# A nanobody on the methionine patch of an SCP2 domain

Methionine, with its long, flexible, oily side chain, is the signature residue of this site on a bacterial SCP2 domain-containing protein. Here a script mutates a nanobody against that target, always starting from the running best. Every structure and outcome is computed, and nothing has been measured.

Target: MSETATAVQQIFDGMPERLNKGAAQGLDCVIQYELTGEGGGSHHTVIKDGSCEVVEGTHAKPSMTVTMDASDFVDMTQGRLDGMTAFMSGKLKVSGDMGLAMRLQTLFA

Starting nanobody: QVQLVESGGGLVQPGGSLRLSCAASGSFTINTLHGWYRQAPGKQRELVAHITGGGYTNYADSVKGRFTISRDNAKNTVYLQMNSLKPEDTAVYYCNEIELYVDDDEEGYFKPKDSWGQGTQVTVSS

Structure prediction before any mutation:
């Protein structure tokens, strides 16, 4: 497994513990991640009742989808790439619920 | 086409406060994001703070705890309250609006359309 693939797996494995329960209050949603390139793959998170479950694969009807190169995703999650910068440059692509997308940074601080 | 007009800049001593205002010609919606950026001479423009349509804020590390971004939807105005100012805060401050839209031809991805103000000078000097 590449260094990027290992980092991606570690990020998703850690998401339930990193979820900001206060910011997640009232959410009932599915966030789909489509990571491209070396180390990429499909994952989705189910957020409900202030908790988060990570599931491998593609959900049939996610609330929103994040699409980005796997190495950029690792950089962004580890603080080497600012999320707004990634969005404005096209590295971070987002579809679906815009209100949910705007909350994403506060959910996994 | 959205017009943004900044005001409230000026000369202030270290430790002082200023409140910047940015009046926008368009209405604010859930899909309208605002930010304050700054550019010091010889440096690249950097993010200071942003606020989403839902009211979520984010700040550069160098200003956390000292600066507060807010917006008044009734007045179509964005504010930056700057406290405990330091000489390092000296810069031209720019108001930014990002309108988010979906282009059906682009697989449903959100696209930004940004607008910028002319800037207001903030100078912190003893």

Numbering is sequential along each chain, with no antibody scheme. The target's helices present M84, F87, M88, M98 and M102, near a strand running from K93 to S95. Initially, the binder's CDR1 meets M98 and M102, CDR2 reaches M84, M102, R103 and T106, and CDR3 covers F87, M88, M98 and the strand.

## CDR2 and CDR3 over the methionines

Q: What does T52D+E99H+D114I do in round 1?

A: Predicted binding is much stronger, and this becomes the running best. Binder I114 keeps the contact with target M88, plausibly suiting it better than a charged aspartate. D52 rests on target M102 as threonine did, and position 99 has no steady contact before or after. Binder Y37, L47 and H50 gain contacts with M88, D82 and M102, respectively. No mutation can be credited alone.

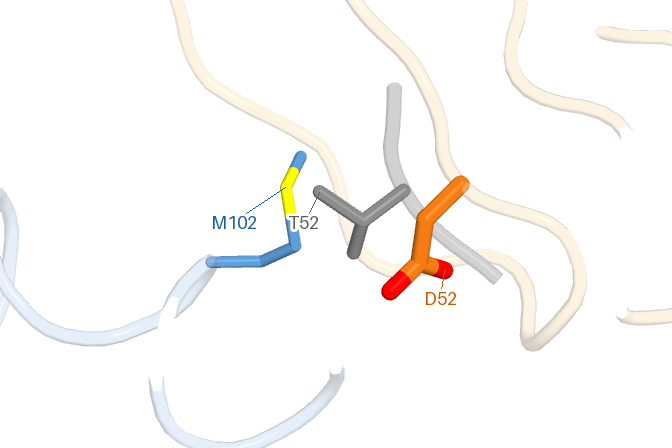
T52D beside target M102, with the old side chain gray, the new one orange and target residues blue. These views use one predicted model apiece and draw its polar contacts as dashes; some don't hold up in repeat predictions, and the text doesn't count them.

Q: How does D52F+P112V fare in round 2?

A: The calculation strongly disfavors it. The bulky binder F52 lies against target M84 instead of M102, and V112 keeps proline's contact with F87 but loses M88. Binder H50 and Y56 leave M102, and Y56 loses its hydrogen bond to T106. New contacts elsewhere apparently fail to compensate.

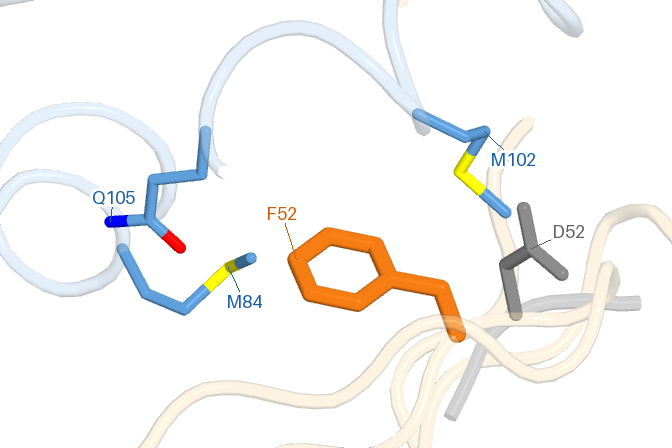
D52F with target M84, M102 and Q105.

## The strand and its neighboring helices

Q: Round 3 tries Y109V in CDR3. What follows?

A: Predicted binding is stronger, and the mutation joins the running best. The binder's tyrosine touched target K93 and S95, while valine touches only K93. Binder E106 gains K93 and F110 loses S95. Valine's liking for extended backbones may suit this spot beside the strand.

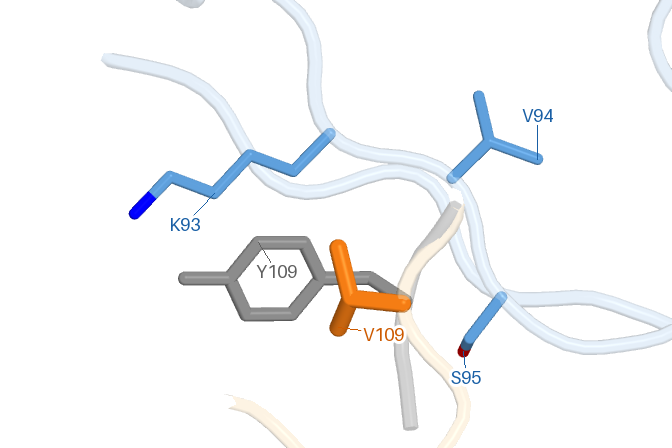
Y109V with target K93, V94 and S95.

Q: What about N96K+P112R+I114T, all in CDR3, in round 4?

A: The trio is expected to hurt badly, and no reliable complex emerges. Binder P112 lay on target F87 and M88, I114 lay on M88, and N96 only grazed it. Charged and polar replacements probably suit this oily surface poorly.

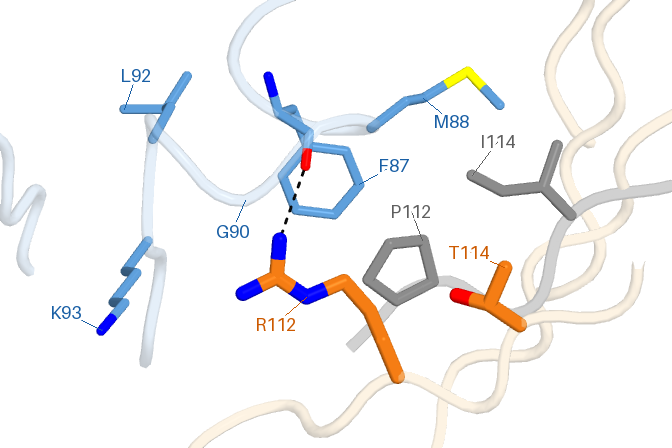
P112R+I114T with target F87, M88 and K93.

Q: Where does Y56H+N96R lead in round 5?

A: To much weaker predicted binding. Binder H56 still meets target R103, as tyrosine did, and R96 now lies against M88. However, binder H50 loses M84 and W116 loses M88. Arginine may disturb the nonpolar packing there, though the smaller ring at 56 could also matter.

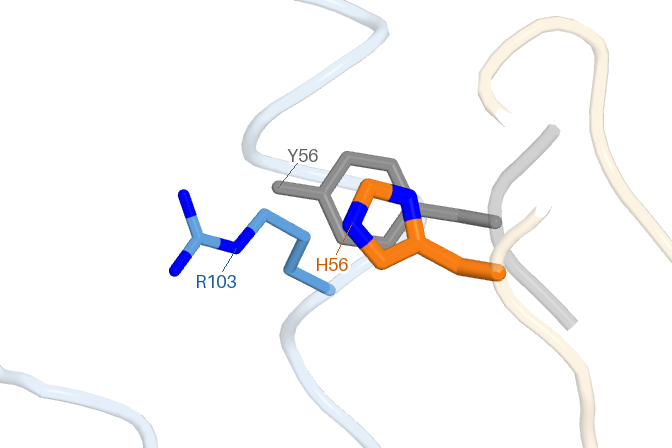
Y56H beside target R103.

Q: Round 6 spans the CDRs with L33Q+N58V+F110I. How does it do?

A: It is heavily disfavored by the calculation. Binder Q33 only brushes target M102, where leucine sat snugly. V58 touches T106 but cannot make asparagine's side-chain hydrogen bonds to T106 and the M102 backbone. I110 keeps the backbone hydrogen bond to V94 and reaches A101, but loses F87. Any of these losses could contribute.

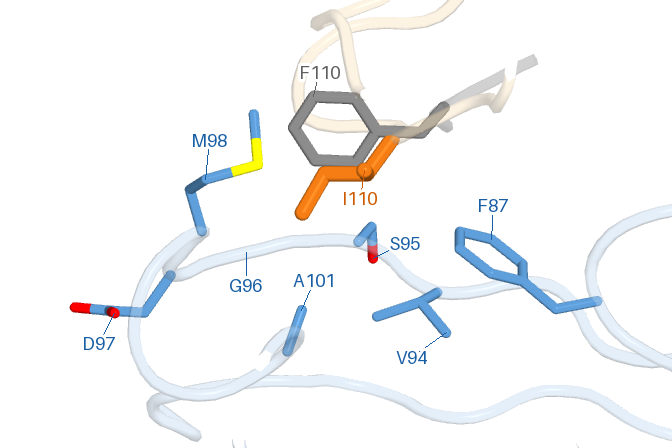
F110I with target F87, V94, M98 and A101.

## Around target M84, M102 and the strand edge

Q: What comes of H50V+K111F in round 7?

A: The pair is expected to help and is carried into the running best. In CDR2, binder V50 touches target M84 and M102, where histidine touched only M84, and framework L47 gains M84. F111 merely skims F87, as lysine did, and binder E106 loses its salt bridge to K93. A small nonpolar residue between methionines is a plausible explanation, but it is not isolated here.

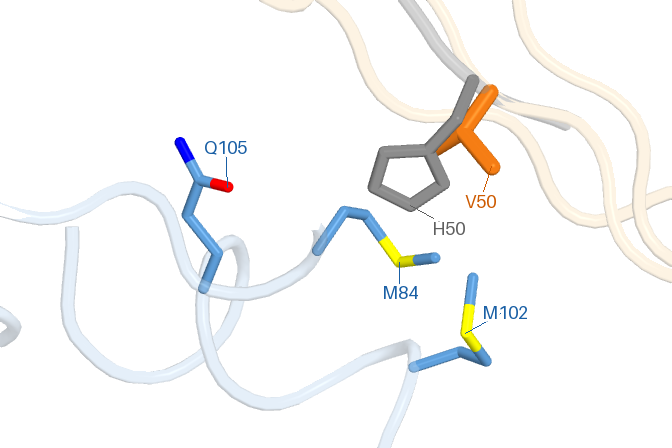
H50V with target M84, M102 and Q105.

Q: And V50I+Y59N+F110V in round 8?

A: Predicted binding is far weaker. Binder I50 keeps target M84 but loses M102, while V110 keeps its backbone bond to V94 but loses F87. Position 59 stays without a steady partner. Binder L47 also leaves M84, and N58 loses a hydrogen bond to Q105. As in round 6, a shorter aliphatic residue at 110 seems unable to replace the ring against F87.

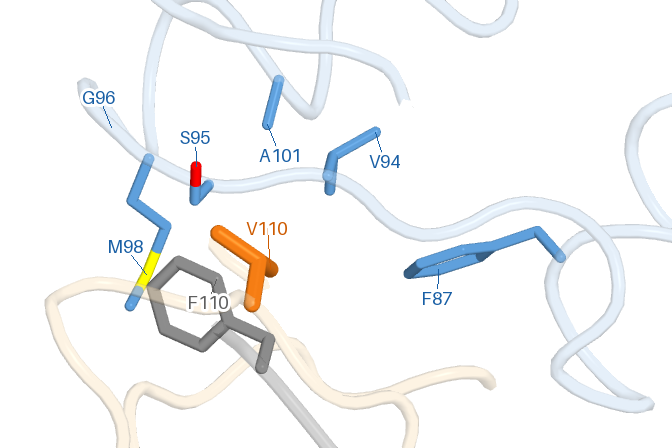
F110V with target F87, V94 and M98.

Q: How is V50S+G108A+I114L judged in round 9?

A: It is expected to hurt greatly, and the model cannot place the binder confidently. Serine puts a hydroxyl where binder V50 met target M84 and M102. Alanine may restrict the loop where G108 skirted the strand, and leucine changes the shape facing M88.

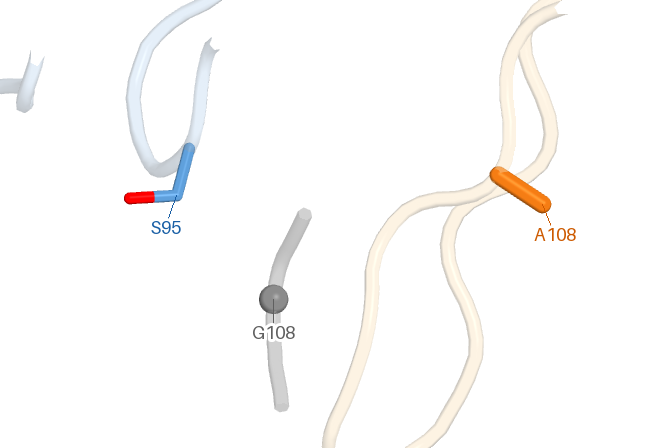
G108A laid onto the earlier design's pose, beside target S95.

Q: What happens with D52R+V109I in round 10?

A: The calculation disfavors it by a wide margin and finds no dependable pose. Binder D52 sat on target M102 and V109 on K93. Arginine reverses the charge and adds length, probably the bigger disruption, though isoleucine cannot be cleared.

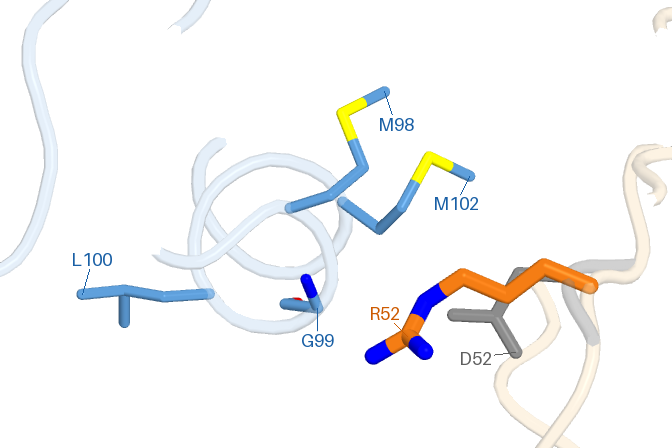
D52R laid onto the earlier design's pose, near target M98, G99 and M102.

Q: Round 11 tests V50H+L100M. What is the result?

A: Predicted binding is weaker. Binder H50 still touches target M84 and M102, and M100 keeps leucine's partners, F87 and M98. Binder L47 loses M84, the contact it gained in round 7. That fits a preference for valine at 50, although the more flexible methionine at 100 may contribute.

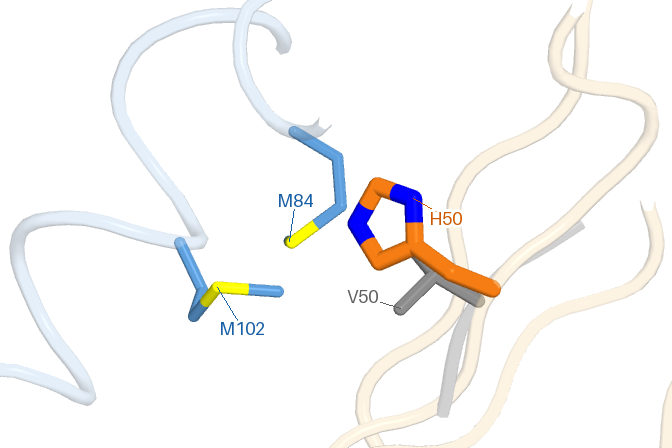
V50H between target M84 and M102.

## The polar rim and the end of CDR2

Q: What does N58H+P112V bring in round 12?

A: Much weaker predicted binding, with no trustworthy pose. Binder N58 was hydrogen-bonded to target Q105, a geometry histidine may not reproduce. Valine also removes the rigid proline ring that lay on F87 and M88.

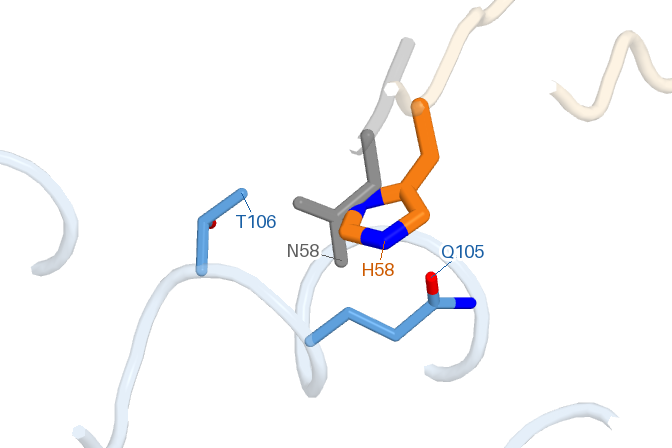
N58H with target Q105 and T106.

Q: How about Y59L alone in round 13?

A: Predicted binding is essentially unchanged, so the running best keeps Y59. Neither side chain makes steady contact with the target, which probably explains the indifference.

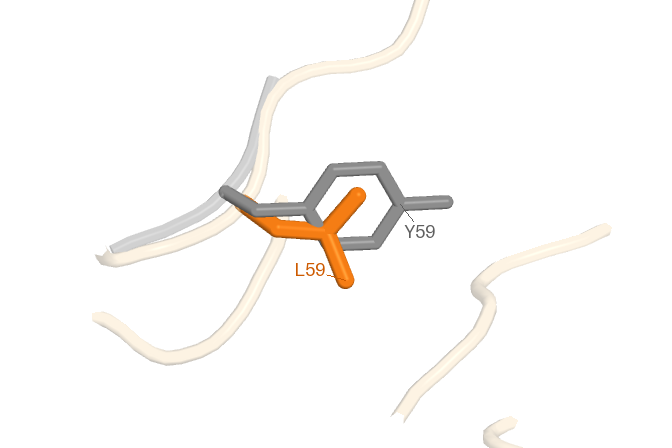
Y59L, with no target residue close enough to be drawn.

## Across the nonpolar face

Q: Where does D52K+F110K+I114L land in round 14?

A: It is strongly disfavored by the calculation, and the binder's placement becomes uncertain. Lysines replace binder D52, which touched target M102, and F110, which touched F87, V94 and M98. Burying charge there would likely be costly, whatever leucine does beside M88.

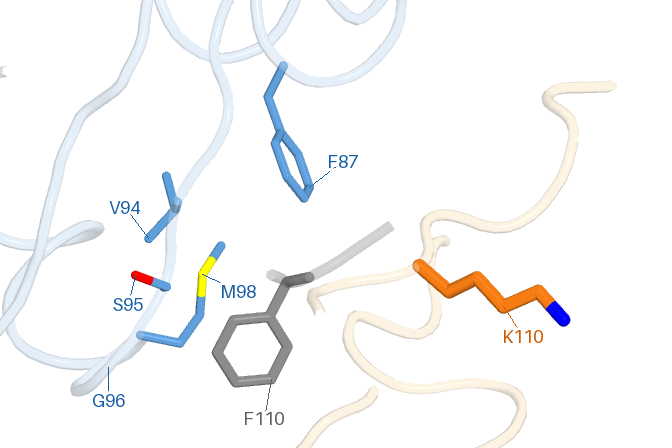
F110K laid onto the earlier design's pose, with target F87, V94 and M98.

Q: Round 15 changes CDR3 with I98V+L100Y+I114D. What is the effect?

A: The set is expected to hurt severely, and no convincing complex forms. Binder I98 and I114 both covered target M88, and now one shrinks while the other regains its charge. Tyrosine may also crowd the space L100 filled against F87 and M98.

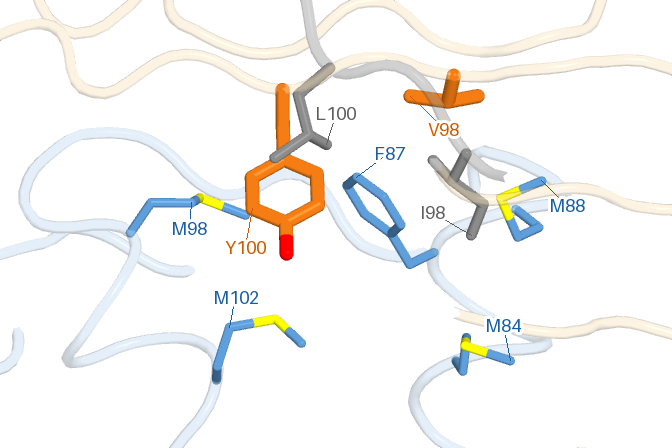
I98V+L100Y with target F87, M88 and M98.

Q: How does L33Y+Y56M compare in round 16?

A: Predicted binding falls steeply, without a reliable pose. Binder L33 sat on target M102, where tyrosine may be too large. Methionine at 56 lacks both the ring that lay on M102 and R103 and the hydroxyl that bonded to T106.

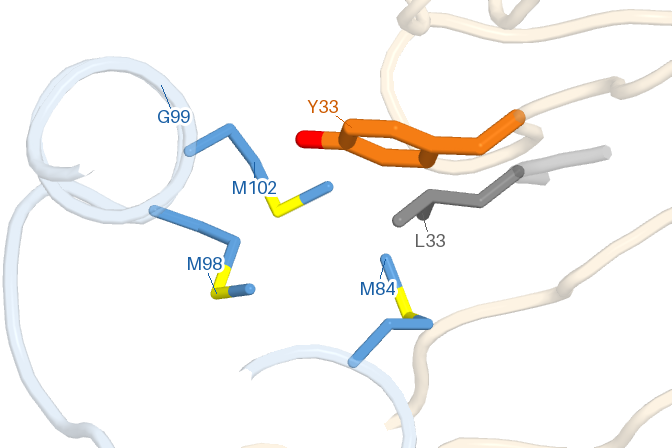
L33Y with target M84, M98 and M102.

Q: What does G108H+F110I+I114L yield in round 17?

A: The calculation heavily disfavors it and settles on no clear pose. Histidine adds bulk where binder G108 brushed target V94, S95 and G96. The F110 ring is removed from F87, and the side chain facing M88 is reshaped. Their separate effects remain unknown.

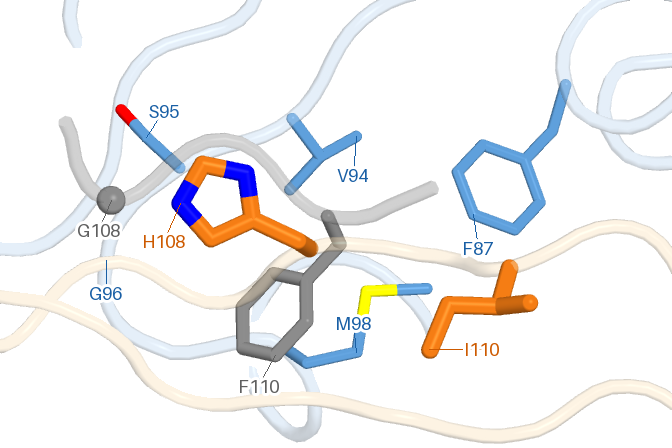
F110I+G108H laid onto the earlier design's pose, with target F87, V94, S95 and G96.

## The whole interface

The best design overall comes from round 7 and carries H50V+T52D+E99H+Y109V+K111F+D114I. Its modelled interface is confident, and its predicted binding is much stronger than the starting nanobody's.

Final nanobody: QVQLVESGGGLVQPGGSLRLSCAASGSFTINTLHGWYRQAPGKQRELVAVIDGGGYTNYADSVKGRFTISRDNAKNTVYLQMNSLKPEDTAVYYCNEIHLYVDDDEEGVFFPKISWGQGTQVTVSS

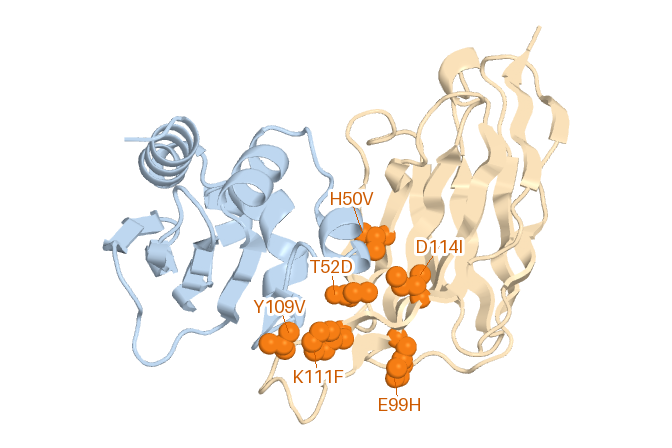
The final complex, with the target pale blue, the binder pale orange and side chains that differ from the start as orange spheres.

The predictions favor closely fitted nonpolar cover for this target's methionines. Binder Y37, I98, P112, I114 and W116 surround target M88, while L33, L47, V50 and L100 cover M84, M102 and M98. At the strand, they favor valine over tyrosine at binder 109 and retain F110, whose ring meets F87 while its backbone pairs with V94. At the rim, they keep a short side chain at 52, with binder Y56 and N58 hydrogen-bonding to target T106 and Q105.

Most mutations come in groups, so the warnings are inferences. The predictions argue against bulk at binder 33, 52 and 108, charge at 110, 112 and 114, long basic side chains at 96, and losing the ring at 110 or the rim's hydrogen bonds.